Side-chain changes in a nanobody against Lin0147

The site on Lin0147 posed a problem of mixed chemistry. Its helices and loops placed proline, isoleucine and tyrosine beside glutamate, arginine and lysine. Covering nonpolar groups is generally favorable, but taking water away from a charge is costly unless a partner replaces it, and a nanobody had to meet both demands on one surface.

The target sequence was: MSQKLYNMKFAAVYLALIAKVERKGGKAESVHQVTSWLTGYEVSDVLACLDRDVTYGDFFRQAPYYVPERIAITGKICGVRIEEIDDPLMQEIRRLDKLVDWLAKGKTSQQVLEKYEKHK

The starting nanobody was: QLQLVESGGGLVQAGGSLRLSCTASGSATGMGWFRQGPGKEREFVAFIRVSDGSTYYVDSVKGRFTISRDNAKNTLYLQMNSLKSEDTAVYYCAAAGPSNDLTPYWGKGTRVTVSS

Predicted starting complex, target first:
Amino acid sequence: MSQKLYNMKFAAVYLALIAKVERKGGKAESVHQVTSWLTGYEVSDVLACLDRDVTYGDFFRQAPYYVPERIAITGKICGVRIEEIDDPLMQEIRRLDKLVDWLAKGKTSQQVLEKYEKHK
Amino acid sequence: QLQLVESGGGLVQAGGSLRLSCTASGSATGMGWFRQGPGKEREFVAFIRVSDGSTYYVDSVKGRFTISRDNAKNTLYLQMNSLKSEDTAVYYCAAAGPSNDLTPYWGKGTRVTVSS
């Protein structure tokens, strides 16, 4: 199952994440912002991947910079606990799923990211 | 590649204090503590970013726990004050490697028991 997800086109999976958020009244821009934050891609680079023949797996493998704060993204998503996932690539994918889940529950991208960027 | 070794766990009475340590064998960009209480799932406790020392805590420990790091010793600390019975757990050190290393790094854990 994980191999099938990794080989899907980025655009197909990513547009489904956007659709989930928009169906709940959220904004596509919020999905771009949390994706950019997690992976280090600029938003323009994320959007450019929609027009490329990039797989979902390769999008995550080629991410420029994963923020270290991401290890604090925990809890249940898609029937699994993120902190218990052994496959590092799937773990990053589920971290994005968790951020998108917050957006689908009505949080703004600012509210989601402040959870991990507020520090003293 | 990156090894994490926790120490400092033990038995302590409610209201007491304990300091946990975690020594890392290599480079990390962020480090943190998680815990798993009896019959519970593993939960996040605290995080520190290595580059600038920025910290984040779960609400239930704010004001009682302090995460810190000694860069020279490559050692992470968790100072736990005003301990409560609900803090009873196995505490795990975790680390984020360099940005091109996705491996989740975990220690084996150190047990903390808070008695009344």

All structures and effects on binding described here came from computation, not from experiment. Residues were numbered sequentially along each chain, without an antibody numbering scheme, and belonged to the nanobody unless marked as the target's. Each mutant was made from the running best, initially the starting design, and compared with it.

P104M, in the third complementarity-determining region (CDR3), was predicted to be deleterious. P104 had rested against target P88, whereas the methionine mutant could not be placed reliably on the target. Proline offers a compact nonpolar ring and restrains the backbone, and a flexible methionine may have sacrificed both advantages. The starting design remained the running best.

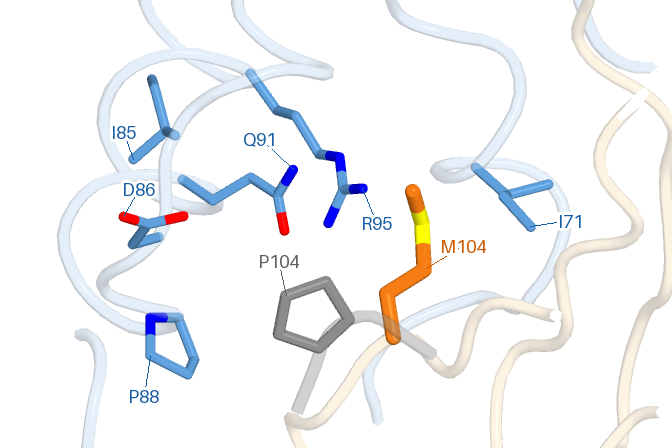
P104M near target I85, P88 and Q91, with the old side chain in gray, the new one in orange and target residues in blue. Throughout, dashed lines are the polar contacts of just the one model drawn; the text goes by what most predictions agree on, which may be fewer bonds.

M31L, at the end of CDR1, was expected to reduce affinity. M31 had only grazed target I71, yet with leucine the binding geometry became uncertain. So light a contact did not explain the result, although the branched side chain may have fitted less well within the nanobody itself. Methionine stayed.

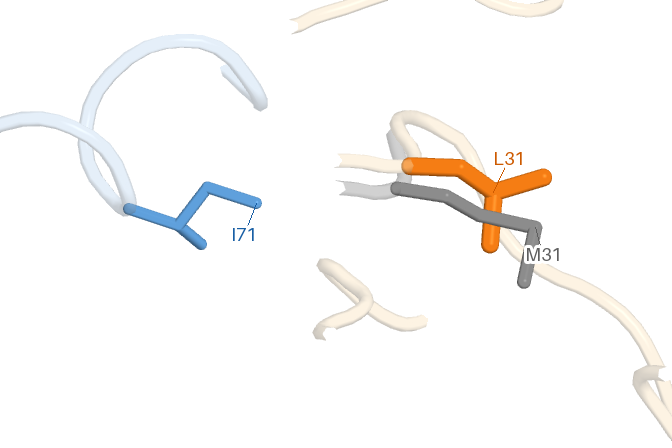
M31L shown with target I71.

The neighboring change G30L was predicted to be strongly deleterious. G30 had lightly touched target P68 and I71, and the leucine mutant had no dependable bound arrangement. Glycine has no side chain, so it can let a backbone approach a partner closely. Leucine probably demanded space that was unavailable, and it was not kept.

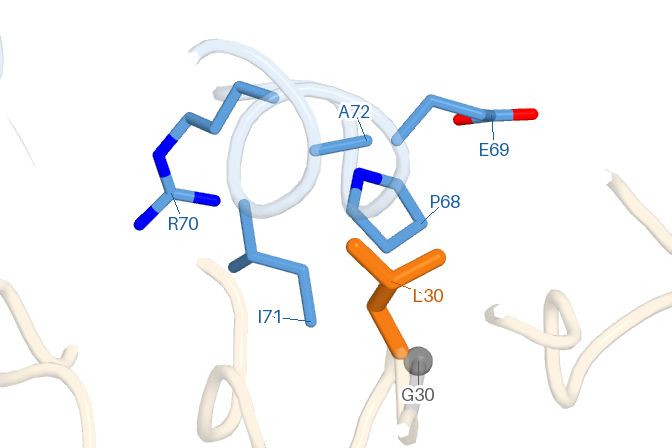
G30L laid onto the earlier design's pose, near target P68, E69 and I71.

S99K, in CDR3, was expected to enhance affinity. Both serine and lysine lay against target Y65, in a loop, so the partner stayed the same. Lysine's long hydrocarbon stem may have covered the aromatic ring better, and its positive charge may also have suited the surroundings, though no new salt bridge appeared. The S99K mutant became the running best.

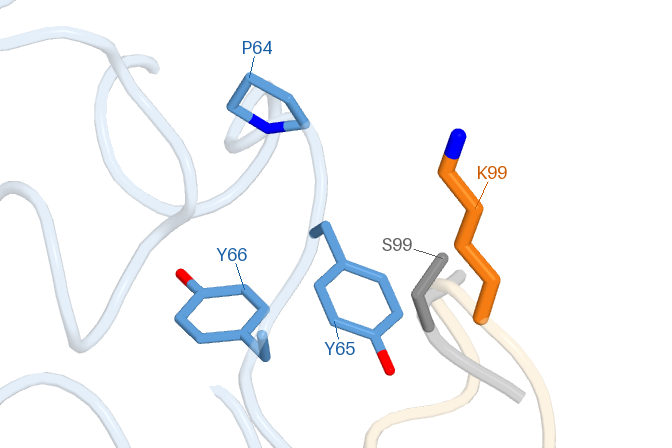
S99K beside target P64, Y65 and Y66.

At the same position, K99V was predicted to be neutral. Valine leaned on target Y65 as lysine had. Because an uncharged residue did about as well, the advantage over serine more likely came from added nonpolar surface than from positive charge. K99 was carried forward.

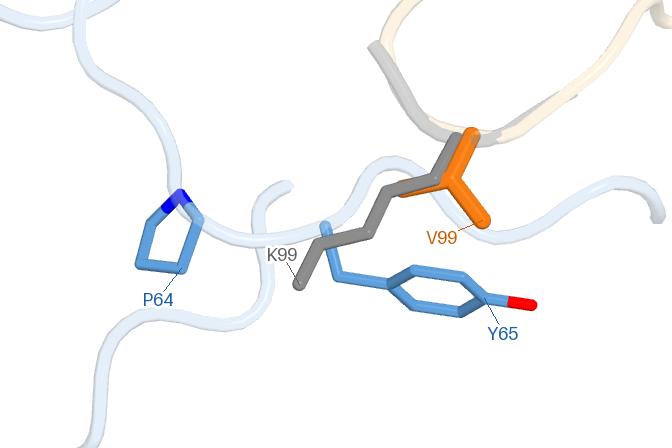
K99V beside target P64 and Y65.

Reduced affinity was expected from N100G, one residue further along CDR3. N100 had brushed target A63 and P64, while glycine made no persistent contact. Nearby, nanobody L102 also lost its packing against target E92. This suggested that glycine had loosened or shifted the loop, with effects beyond the changed residue. N100 was retained.

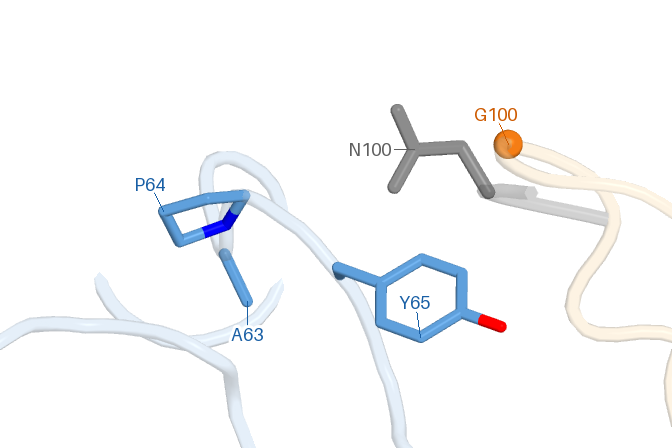
N100G with target A63, P64 and Y65.

D52T, in CDR2, was predicted to be strongly beneficial. D52 had made no consistent contact with the target, and threonine only just reached the target's terminal K120. That touch hardly accounted for so large an effect. Removing a charge may have lowered the cost of shedding water, or the branched threonine may have favored a useful loop shape, but neither was established. D52T joined S99K in the running best.

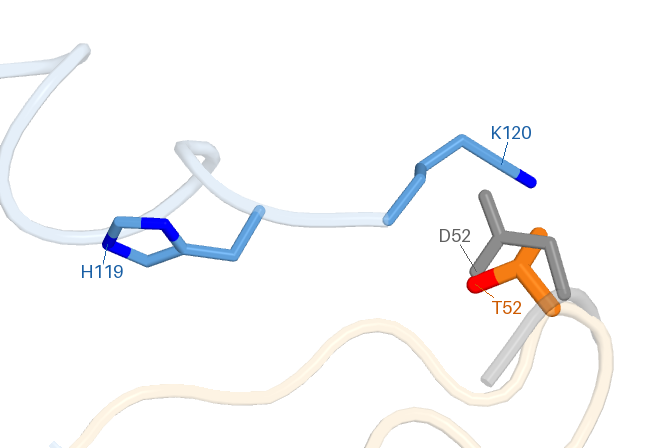
D52T near target H119 and K120.

G30M was expected to reduce affinity sharply. Where glycine had skimmed target P68 and I71, methionine left the complex without a trustworthy placement. Methionine is unbranched and more adaptable than leucine, so its similar result suggested that a flexible side chain could not escape the constraint at this CDR1 position. The change was discarded.

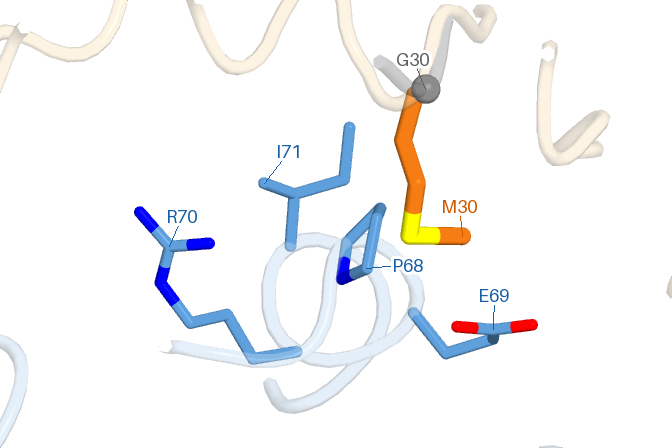
G30M superimposed on the earlier design's pose, with target P68, E69, R70 and I71.

For G30A, the prediction was also strongly deleterious. Adding just a methyl group turned glycine's close approach to target P68 and I71 into an uncertain binding mode. Large size alone therefore could not explain all the substitutions here. Either there was no room for any side chain, or the loop needed a backbone conformation that only glycine readily adopts. G30 stayed.

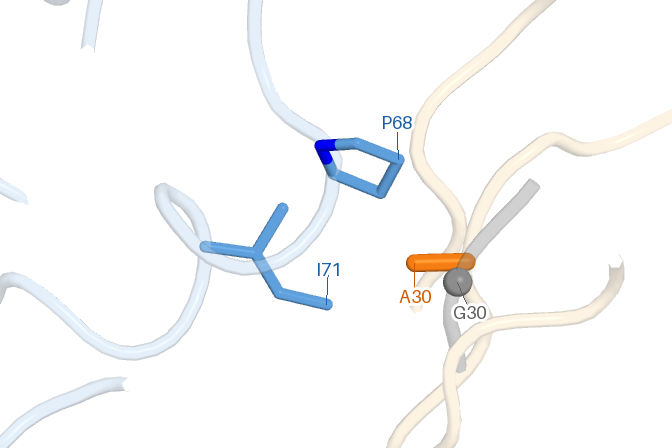
G30A next to target P68 and I71.

F47V, on the strand leading into CDR2, was expected to reduce affinity greatly. The phenylalanine ring had spanned target P68, E69 and I71, a helical stretch at the center of the site. With valine, no convincing complex emerged. Valine is also hydrophobic, but it probably lacked the reach and flat surface needed to cover that stretch. The running best kept F47.

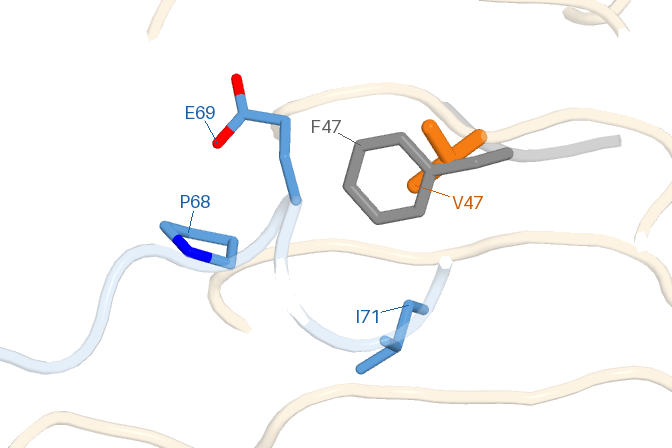
F47V with target P68, E69 and I71.

At the base of CDR3, A94Y was predicted to be highly deleterious. Alanine had made marginal contact with target I71, and the tyrosine mutant could not be positioned with confidence. A light contact need not imply an empty pocket: the large ring may have crowded the target or the nanobody's own neighboring residues. Alanine was retained.

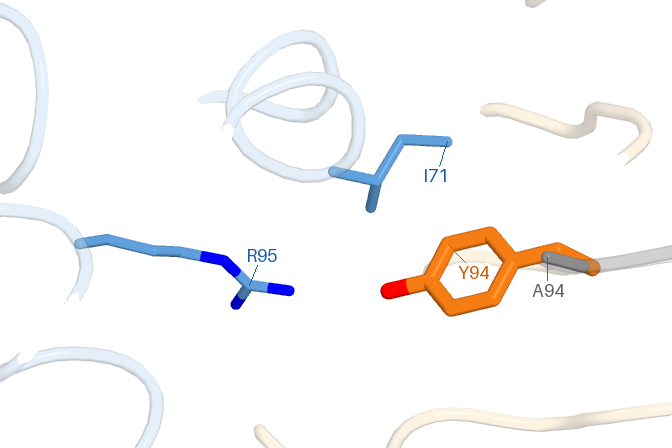
A94Y near target I71 and R95.

A large reduction in affinity was expected for D101I, within CDR3. D101 had been just in reach of target R70, while isoleucine left the bound orientation unresolved. Aspartate may have complemented the arginine's positive charge even without a salt bridge, or helped to shape the loop. Removing an acidic residue thus had opposite predicted effects at positions 52 and 101, and D101 stayed.

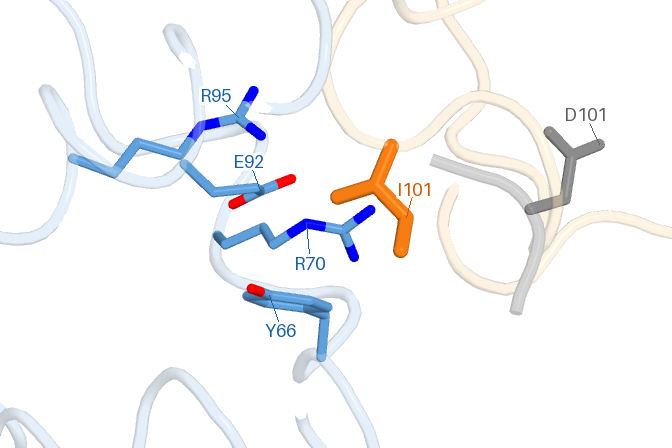
D101I laid onto the earlier design's pose, among target Y66, R70, E92 and R95.

T55N, in CDR2, was predicted to be neutral. The backbone of T55 had formed a hydrogen bond with the backbone of target H119, whereas asparagine merely brushed that residue. Nanobody K62 also came close to the like-charged target K118. Both shifts looked unfavorable, so these peripheral interactions perhaps carried little weight. The running best was unchanged.

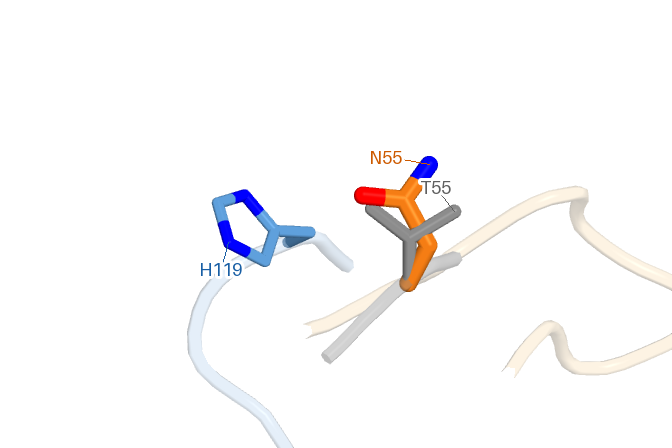
T55N beside target H119.

R49A, also in CDR2, was expected to reduce affinity severely. R49 had pressed against target P68 and E69 and formed a salt bridge with the latter. The alanine mutant yielded no reliable complex. Shortening the side chain removed packing and charge together, and may have left the target glutamate without a partner where the nanobody covered it. R49 was kept.

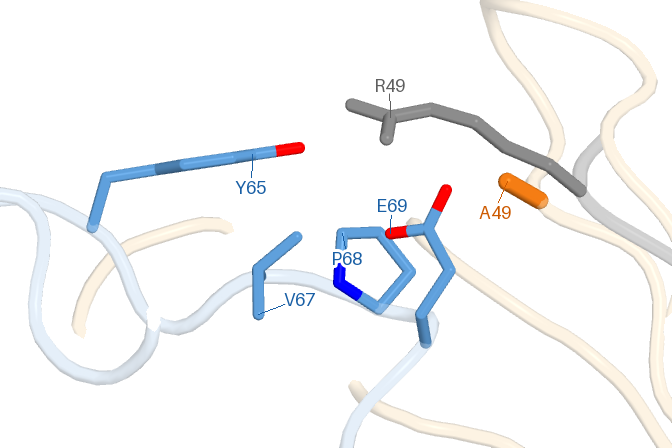
R49A with target Y65, V67, P68 and E69.

In CDR1, T29L was expected to leave affinity about the same. Threonine had sat against target P68, and leucine kept that contact while extending to target Y65. Meanwhile, the backbone hydrogen bond between nanobody T55 and target H119 disappeared. The gain and loss may have offset each other, or both may have been minor. T29 remained, though this position accepted bulk far more readily than its neighbor G30.

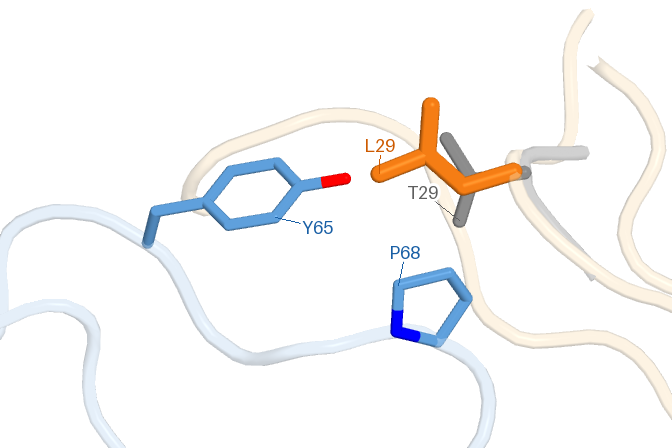
T29L near target Y65 and P68.

Y56F, at the far edge of CDR2, was predicted to be beneficial. In the running best, tyrosine had contacted target A72, K115 and Y116. Phenylalanine kept target A72 and Y116 but exchanged K115 for E69. Losing the hydroxyl may have let the ring settle better between these helical segments, or spared the cost of burying a polar group. Y56F was carried forward with D52T and S99K.

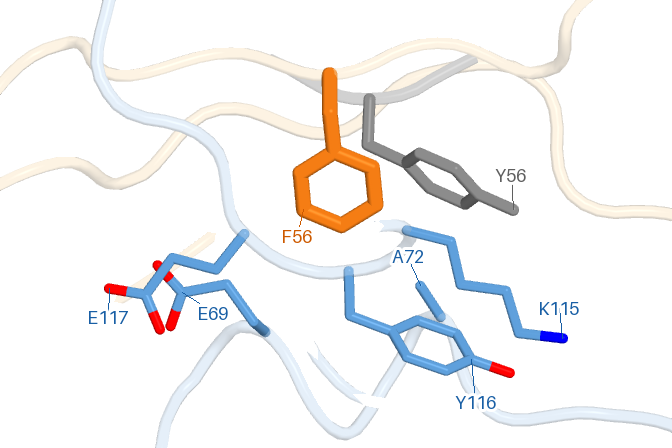
Y56F among target E69, A72, K115 and Y116.

F47V was tried again on this new running best and was once more predicted to be strongly deleterious. F47 had still covered target P68, E69 and I71, and valine again left the placement in doubt. The nearby F56 apparently could not compensate for the missing ring, even though it too reached target E69. F47 stayed.

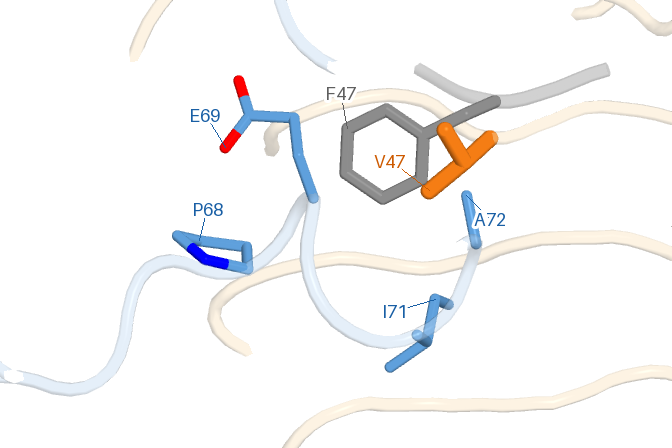
F47V shown with target P68, E69, I71 and A72.

A96M, in CDR3, was expected to reduce affinity greatly. Alanine had fitted against target P68. Methionine kept that contact and added target I71, against which nanobody F34 now packed as well. These added contacts did not explain the loss. The longer side chain may have crowded the interface or strained the loop, since touching more of a target need not mean fitting it better. The change was not kept.

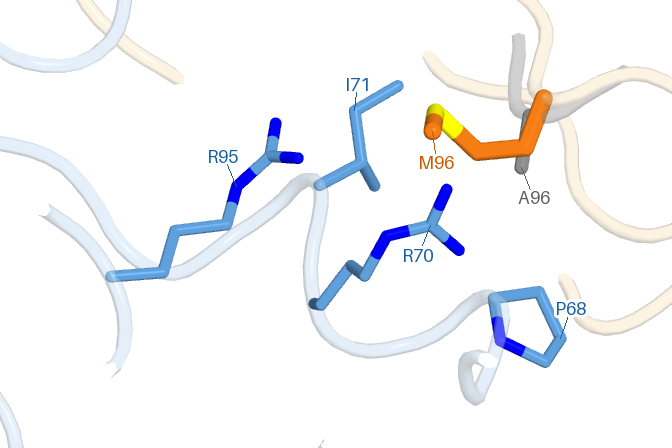
A96M near target P68, R70, I71 and R95.

The best design overall combined D52T, Y56F and S99K. It was predicted to bind much better than the starting nanobody, and its interface was modelled with confidence.

Its sequence was: QLQLVESGGGLVQAGGSLRLSCTASGSATGMGWFRQGPGKEREFVAFIRVSTGSTFYVDSVKGRFTISRDNAKNTLYLQMNSLKSEDTAVYYCAAAGPKNDLTPYWGKGTRVTVSS

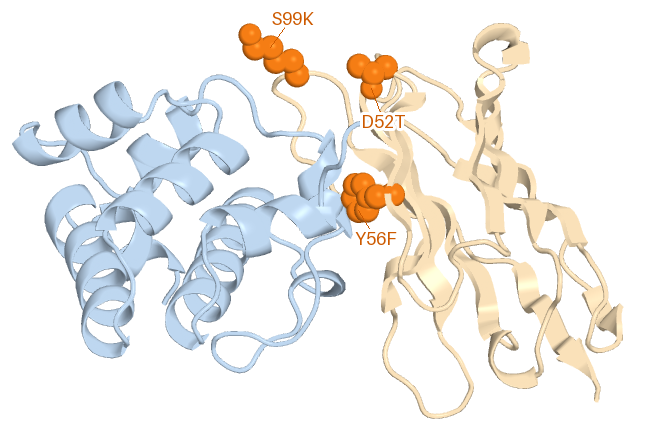
The whole final complex, with Lin0147 in pale blue, the nanobody in pale orange and the side chains changed by D52T, Y56F and S99K as orange spheres.

Taken together, the predictions favored a binder fitted closely around the target's helical stretch from P68 to A72. That fit called for an aromatic ring at nanobody position 47, arginine at 49 to pair with target E69, and phenylalanine over tyrosine at 56, reaching across to target Y116. In CDR3, lysine or valine at 99 suited target Y65, and proline was preferred to methionine at 104, against target P88. Threonine was strongly favored over aspartate at 52, for reasons the contacts left open. The final model also placed F34 on target T74, F44 on target A72 and L102 on target Y66, with a salt bridge from E41 to target R81 and a hydrogen bond from S54 to the backbone of target K118, although no mutant tested those positions.

The predictions argued against any side chain at position 30, added bulk at A94 or A96, and shortening F47 or R49. They also favored keeping M31, N100 and D101 over the replacements tried, despite their light contacts, while positions 29 and 55 tolerated change. The favored pattern was small residues where the target came close, with aromatic and charge-matched side chains reaching in around them.